Interviewer: The target is an HPt domain-containing protein from Bacteroidota.

Target sequence: MNFKIINVSYIEEVCNKSPELITEMVDIFREQVCEFKNDMKKLYEEKKYFDLGLMAHKAKSSIAIMGMDDLAAKLKELELQTKEGVKSENYIEYINDFVNQTDEAIKELDNYLLTL

Starting minibinder: SKKEEEIEKKYKEAKKLLLRFLRKLDKETAEKVLKELEEILEEAKKLDSKELVERVEKVIKLVEDFNSDN

Modelled complex:
Amino acid sequence: MNFKIINVSYIEEVCNKSPELITEMVDIFREQVCEFKNDMKKLYEEKKYFDLGLMAHKAKSSIAIMGMDDLAAKLKELELQTKEGVKSENYIEYINDFVNQTDEAIKELDNYLLTL
Amino acid sequence: SKKEEEIEKKYKEAKKLLLRFLRKLDKETAEKVLKELEEILEEAKKLDSKELVERVEKVIKLVEDFNSDN
């Protein structure tokens, strides 16, 4: 199965191909992504950009653990821009991209779990 | 065997630590989890299980990479 967003080999290596551990890791990821999406939107709307940067940093860690290097790099860009207090007009695009890519990643993970 | 049971026990402990870290994803939890994982690594070396050592080292590296970014 060919995945565009997730890195299956990385996930399998970290979990030692344990279906139980992979399932738990995916469940944690789903819960965290839901919280990240809601919090990022709220913090952006409230113009709490410093806190948005802290959220981007935490989300970057969760994303990197799933082997999603491209999205992790974009979250690092957002983290750095918010830390410097610059380019706030672009923040919503980073948040929308995070939502779209994590929605697709979860679909890929759901399909992957069916193969276990 | 007793050795194989202890190896499996230590691996289960490492898995629980990984999940604990994943649920929190913060510096304090990472530091606490790393300390416990390093203890498991030393026990894995005493058990002379190269496979367990390698698996625990992968978990340690994942948590260390997070911790270095904070």
């Amino acid at each position: 199965m060919n995945f565009k967003i997730i890195n299956v080999s990385y996930i399998e290596e970290v979990c030692n191909k344990s279906p139980e551990l992979i399932t738990e890791m995916v469940d944690i990821f789903r819960e965290q992504v839901c919280e990240f999406k809601n919090d990022m939107k709220k913090l952006y709307e409230e113009k709490k950009y410093f806190d948005l940067g802290l959220m981007a940093h935490k989300a970057k860690s969760s994303i990197a653990i799933m082997g999603m290097d491209d999205l992790a790099a974009k979250l690092k860009e957002l983290e750095l821009q918010t830390k410097e207090g610059v380019k706030s007009e672009n923040y919503i695009e980073y948040i929308n991209d995070f939502v779209n890519q994590t929605d697709e990643a979860i679909k890929e993970l759901d399909n992957y779990l069916l193969t276990l | 065997s007793k050795k194989e049971e202890e190896i499996e026990k230590k691996y289960k402990e490492a898995k629980k630590l990984l999940l604990r870290f994943l649920r929190k994803l913060d510096k304090e939890t990472a530091e606490k989890v790393l300390k416990e994982l390093e203890e498991i690594l030393e026990e894995a070396k005493k058990l002379d299980s190269k496979e367990l050592v390698e698996r625990v080292e992968k978990v340690i590296k994942l948590v260390e990479d997070f911790n270095s970014d904070n």

Every structure and binding verdict here comes from a computed prediction, not a measurement.

The first candidate is L62M. In the binder's third helix, Leu62 rests against the target's Val14 and Ile65. What does methionine do?

Designer: It is predicted to be neutral, so the parent stays. Met62 keeps those contacts and also reaches the target's Tyr10. A flexible hydrophobic chain of similar size probably fills the space about as well as leucine.

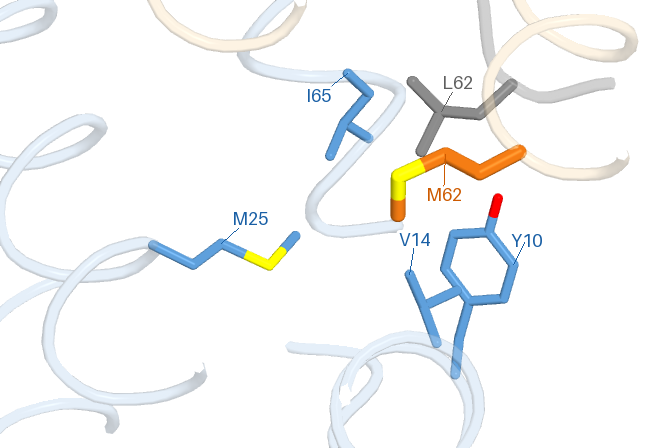
L62M with the target's Tyr10, Val14, Met25 and Ile65; in the close-ups, the old side chain is gray, the new one orange and target residues blue. These views use one predicted model apiece and draw its polar contacts as dashes; the description keeps to bonds found in a majority of the models.

Interviewer: What about F21Y with L62E? Phe21, in the binder's first helix, grazes the target's Ile65, while Leu62 meets Val14 and Ile65.

Designer: The pair comes out behind in the prediction and is dropped. No reliable bound arrangement emerges. Placing a charge against hydrophobic residues could be costly, but the tyrosine may also contribute.

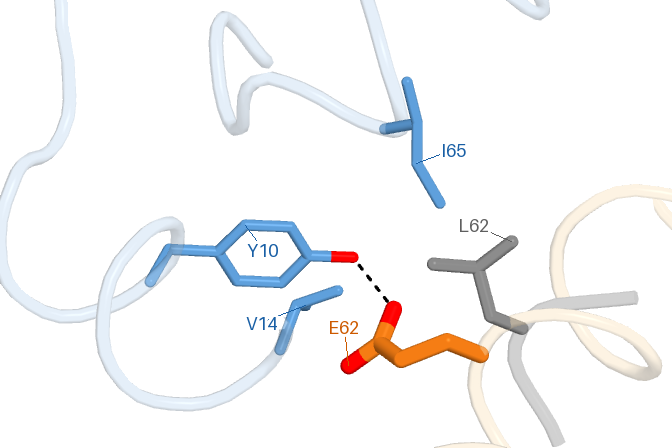
L62E with the target's Tyr10, Val14 and Ile65.

Interviewer: And L18F? Leu18, also in the first helix, only brushes the target's Val14 and Leu21.

Designer: Predicted binding is improved, and this becomes the parent. Phe18 sits firmly against both residues, and the binder's Phe21 settles onto the target's Ile65. The larger ring likely fills hydrophobic space that leucine leaves open.

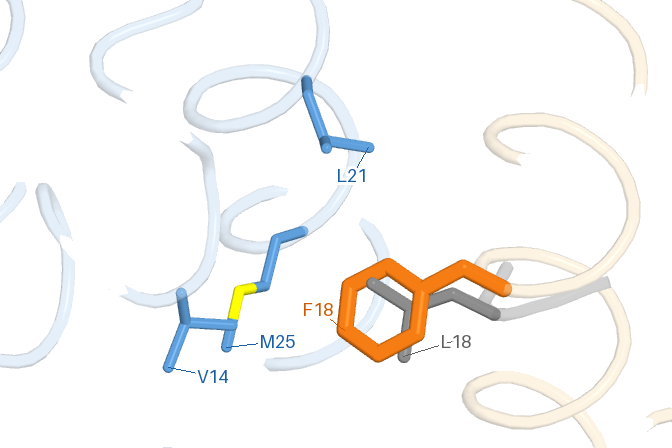
L18F with the target's Val14, Leu21 and Met25.

Interviewer: In the third helix, Arg55 lies against Asn16 in a target loop. How does R55K fare?

Designer: Predicted binding is unchanged, and arginine stays. Lys55 makes the same contact, suggesting that either long, positive side chain serves here.

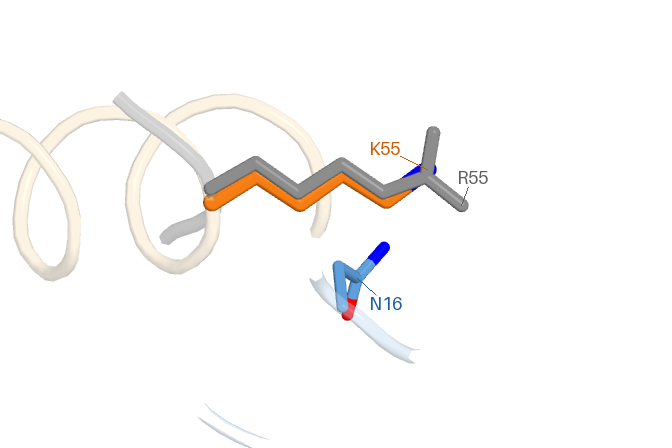
R55K with the target's Asn16.

Interviewer: Now L22F, in the first helix. Leu22 contacts the target's Met25, Ile28 and Ile65, and its backbone hydrogen-bonds to Gln32.

Designer: That is a predicted gain, and it is carried forward. Phe22 retains all of this and extends to the target's Phe29, Ser62 and Met66, apparently filling a largely hydrophobic pocket more completely. Salt bridges also appear, from the binder's Arg23 to the target's Glu31 and from the binder's Asp69 to the target's Lys60.

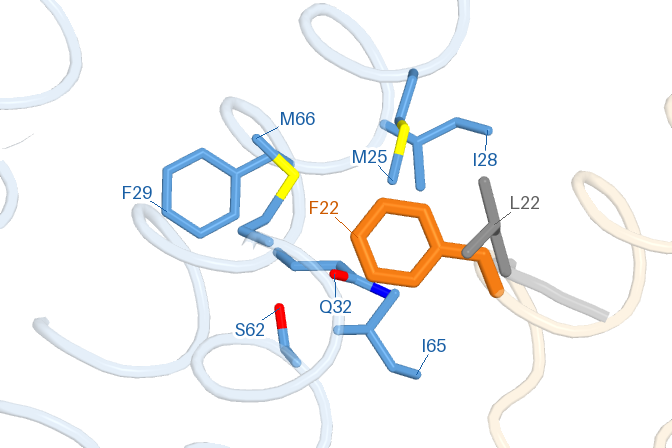
L22F with the target's Met25, Ile28, Phe29, Gln32, Ser62, Ile65 and Met66.

Interviewer: Take R23I with L62W. Besides that salt bridge, Arg23 in the first helix leans on the target's Ile28. Leu62 now touches the target's Tyr10 and Val14.

Designer: Together they underperform badly in silico, so neither is kept. Ile23 holds Ile28 but loses the bridge, and Trp62 adds Ile65 to leucine's contacts. Meanwhile the binder's Leu19 leaves the target's Glu24 and Ile28. The bulky tryptophan may shift the first helix's seating, though this pair can't separate the two effects.

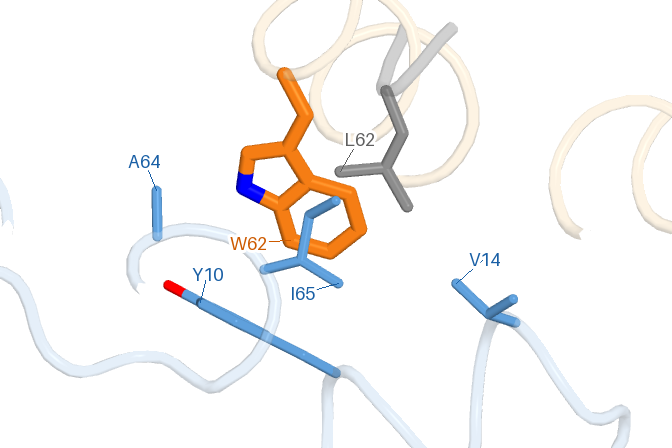
L62W with the target's Tyr10, Val14, Ala64 and Ile65.

Interviewer: What happens with F22I? Phe22 occupies the target pocket lined by Met25, Ile28, Phe29, Ser62, Ile65 and Met66.

Designer: A large predicted loss, and phenylalanine stays. Ile22 keeps Met25, Ile28, Ile65 and the backbone bond to Gln32, but no longer reaches the rest. Since leucine also trails phenylalanine, the pocket seems to need the ring's size and shape as well as its hydrophobicity.

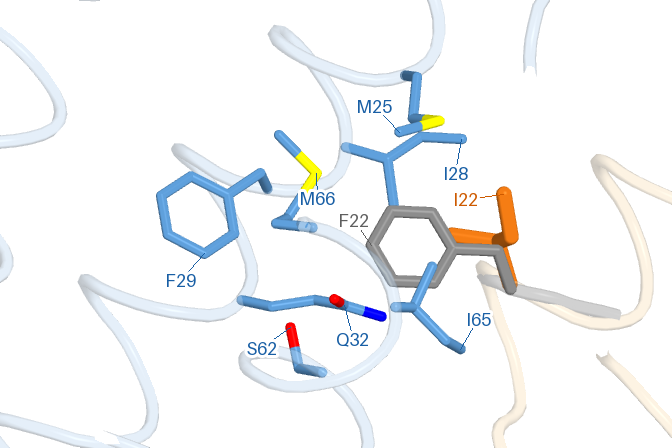
F22I with the target's Met25, Ile28, Phe29, Gln32, Ser62, Ile65 and Met66.

Interviewer: At the end of the third helix, Asp69 pairs with the target's Lys60 and has a backbone hydrogen bond with the target's His57. What does D69A do?

Designer: It is predicted to be deleterious and is set aside. Ala69 makes no lasting contact with the target. Without the negative charge to meet Lys60, this end of the helix probably loses a tether.

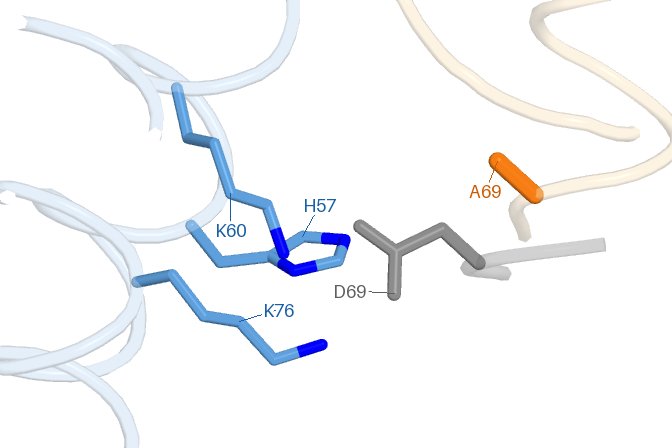
D69A with the target's His57, Lys60 and Lys76.

Interviewer: How about R23K, replacing the arginine that touches the target's Ile28 and Glu31?

Designer: It comes out level in the prediction, leaving the parent in place. Lys23 stays on Ile28 without bridging to Glu31. That bridge may be dispensable, or a new one between the binder's Lys15 and the target's Glu20 may compensate.

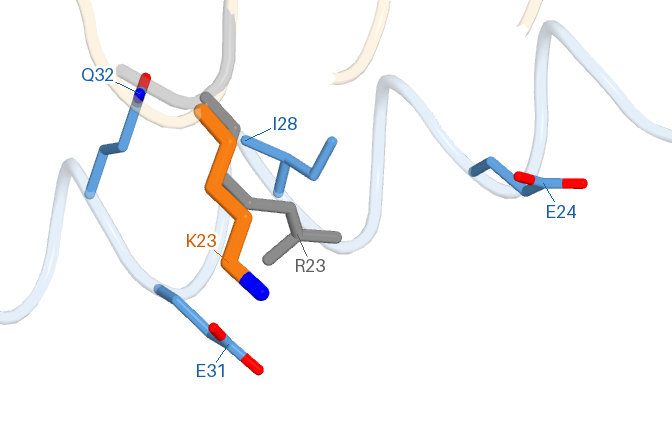
R23K with the target's Glu24, Ile28, Glu31 and Gln32.

Interviewer: Consider L62F on its own, where leucine meets the target's Tyr10 and Val14.

Designer: Predicted binding is sharply reduced, so leucine remains. Phe62 keeps both contacts and adds Ile65, but elsewhere the binder's Leu19, Phe22 and Leu25 lose touch with the target's Met25, Ser62 and Lys58, respectively. A rigid ring here seems to disturb the fit of other residues. That would agree with methionine being tolerated and with the tryptophan candidate falling behind.

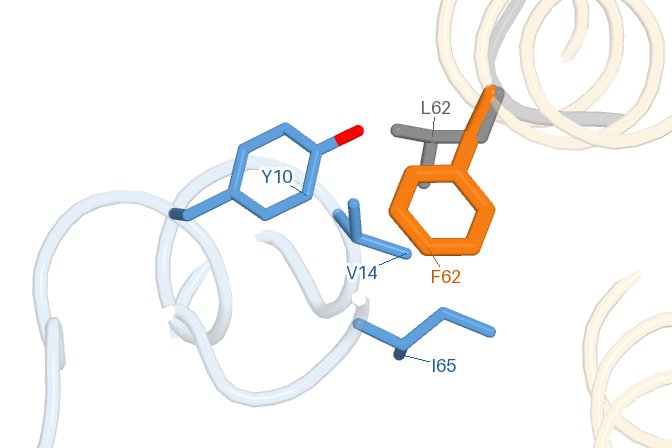
L62F with the target's Tyr10, Val14 and Ile65, the old binder laid onto the new pose.

Interviewer: And R23Q? It removes the charge from the side chain contacting the target's Ile28 and Glu31.

Designer: The mutation is predicted to be neutral and isn't adopted. Gln23 still lies on Ile28, with no salt bridge and no new contact to replace it. Positive charge therefore looks unnecessary here.

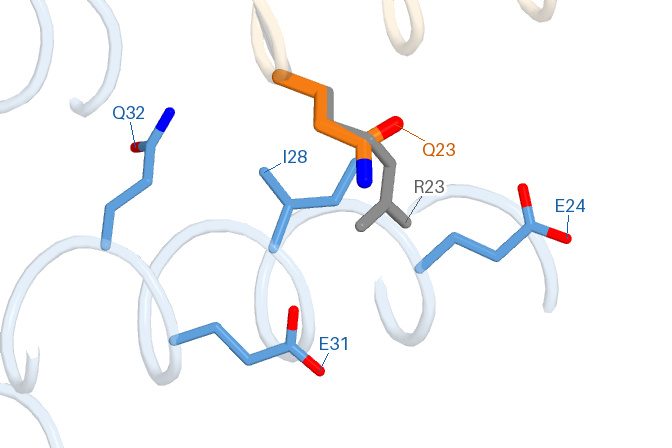
R23Q with the target's Glu24, Ile28, Glu31 and Gln32.

Interviewer: What about R23S, facing the same target residues, Ile28 and Glu31?

Designer: This one underperforms in silico, and Arg23 stays. Ser23 touches Ile28 and lacks the bridge, just as lysine and glutamine do, so the contacts alone don't explain the difference. Longer side chains may cover Ile28 better, and serine is also less favorable in a helix.

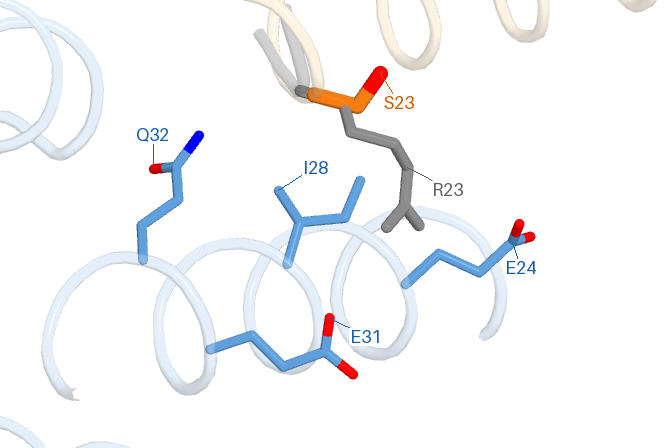
R23S with the target's Glu24, Ile28, Glu31 and Gln32.

Interviewer: Another candidate combines F22N and D69Y. Phe22 fills the pocket around the target's Phe29 and Ile65, and Asp69 engages the target's His57 and Lys60.

Designer: It falls far behind in the prediction and is discarded. The model finds no dependable placement for the binder. Asparagine is small and polar for that pocket, and tyrosine can't form the salt bridge. Both positions are sensitive to single mutations, so either or both could be responsible.

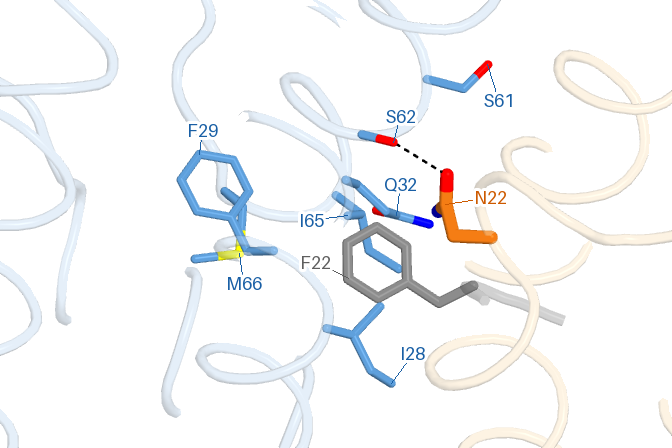
F22N with the target's Ile28, Phe29, Gln32, Ser61, Ser62, Ile65 and Met66.

Interviewer: Leu25 sits in the loop after the binder's first helix, against the target's Lys58 and Ser62. How does L25A turn out?

Designer: It is predicted to be strongly deleterious, so the parent stands. Ala25 only skims the target's Ser61 and Ile65. The binder's Phe22 loses the target's Ser62, and the binder's Lys58 and Asp69 lose their salt bridges to Glu13 and Lys60. Leucine's bulk probably braces the binder against this target helix.

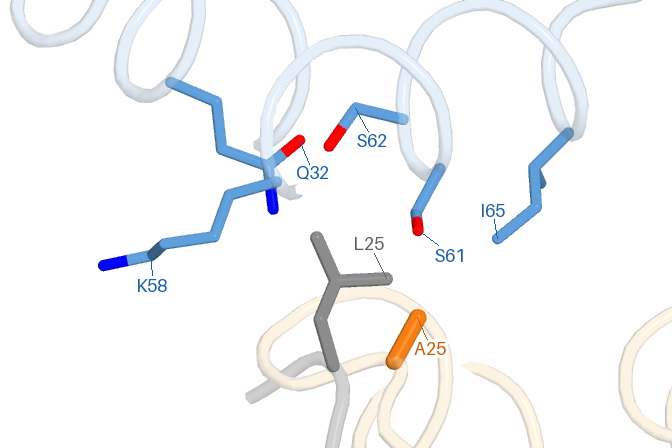
L25A with the target's Gln32, Lys58, Ser61, Ser62 and Ile65.

Interviewer: What of Y11M with E54K? Neither Tyr11 in the first helix nor Glu54 in the third has a steady contact with the target.

Designer: The pair comes out ahead in the prediction and becomes the parent. Neither new residue holds a target contact either. The binder's Phe18 gains the target's Ile65, while its Leu19 loses the target's Met25. The contacts offer no clear explanation. An indirect effect on the binder's packing or charge is possible, and neither mutation can be credited alone.

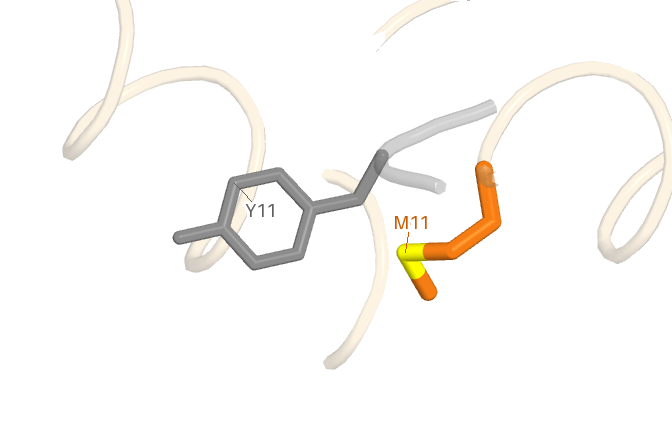
Y11M, with no target residue close enough to be drawn.

Interviewer: And L19N? Leu19, in the first helix, lies across the target's Leu21, Glu24 and Ile28.

Designer: Predicted binding drops steeply, and leucine is retained. Asn19 hydrogen-bonds to Glu24 and still touches Ile28, but gives up Leu21. An exposed hydrogen bond, competing with water, is probably poor compensation for lost hydrophobic packing.

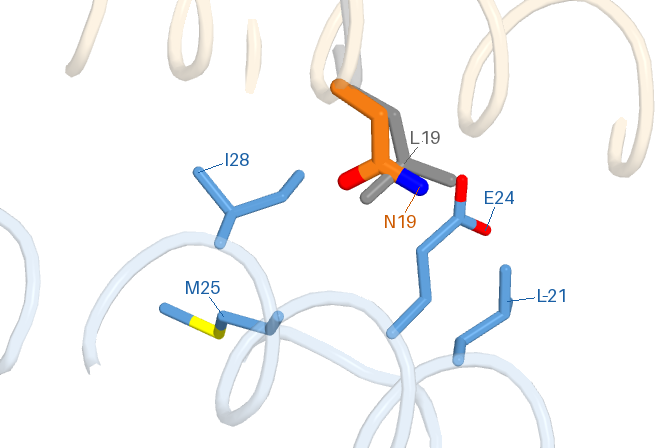
L19N with the target's Leu21, Glu24, Met25 and Ile28.

Interviewer: Which design is best overall?

Designer: The one carrying L18F, L22F, Y11M and E54K. It far outperforms the starting binder in silico, and its interface is modelled with confidence.

Final sequence: SKKEEEIEKKMKEAKKLFLRFFRKLDKETAEKVLKELEEILEEAKKLDSKELVKRVEKVIKLVEDFNSDN

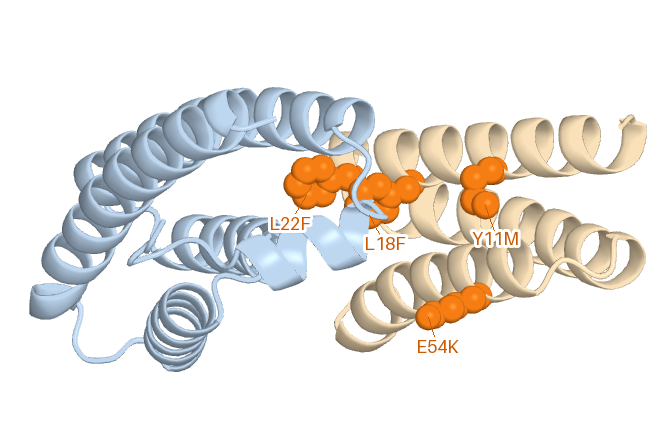
The final complex, with the target in pale blue, the binder in pale orange and side chains that differ from the start as orange spheres.

Interviewer: So what does this target want from a binder?

Designer: The predictions favor a hydrophobic center with side chains sized to each site. On the binder, that means phenylalanine at 22 for the pocket around the target's Phe29, Ile65 and Met66, and phenylalanine at 18 against the target's Val14, Met25 and Ile65. Leucines at 19 and 25 support them, while 62 suits leucine or methionine.

At the edges, they favor aspartate at 69, opposite the target's Lys60. Position 23 accepts a long polar side chain, charged or not, over the target's Ile28, and 55 takes arginine or lysine beside the target's Asn16. Met11 and Lys54 are favored as a pair, for unclear reasons.

They argue against an aromatic ring at 62, a smaller side chain at 22, asparagine at 19, serine at 23, and alanine at 25 or 69. Extra bulk is predicted to help where the target appears to have room for it, and a new local contact is no gain if it unseats the rest of the interface.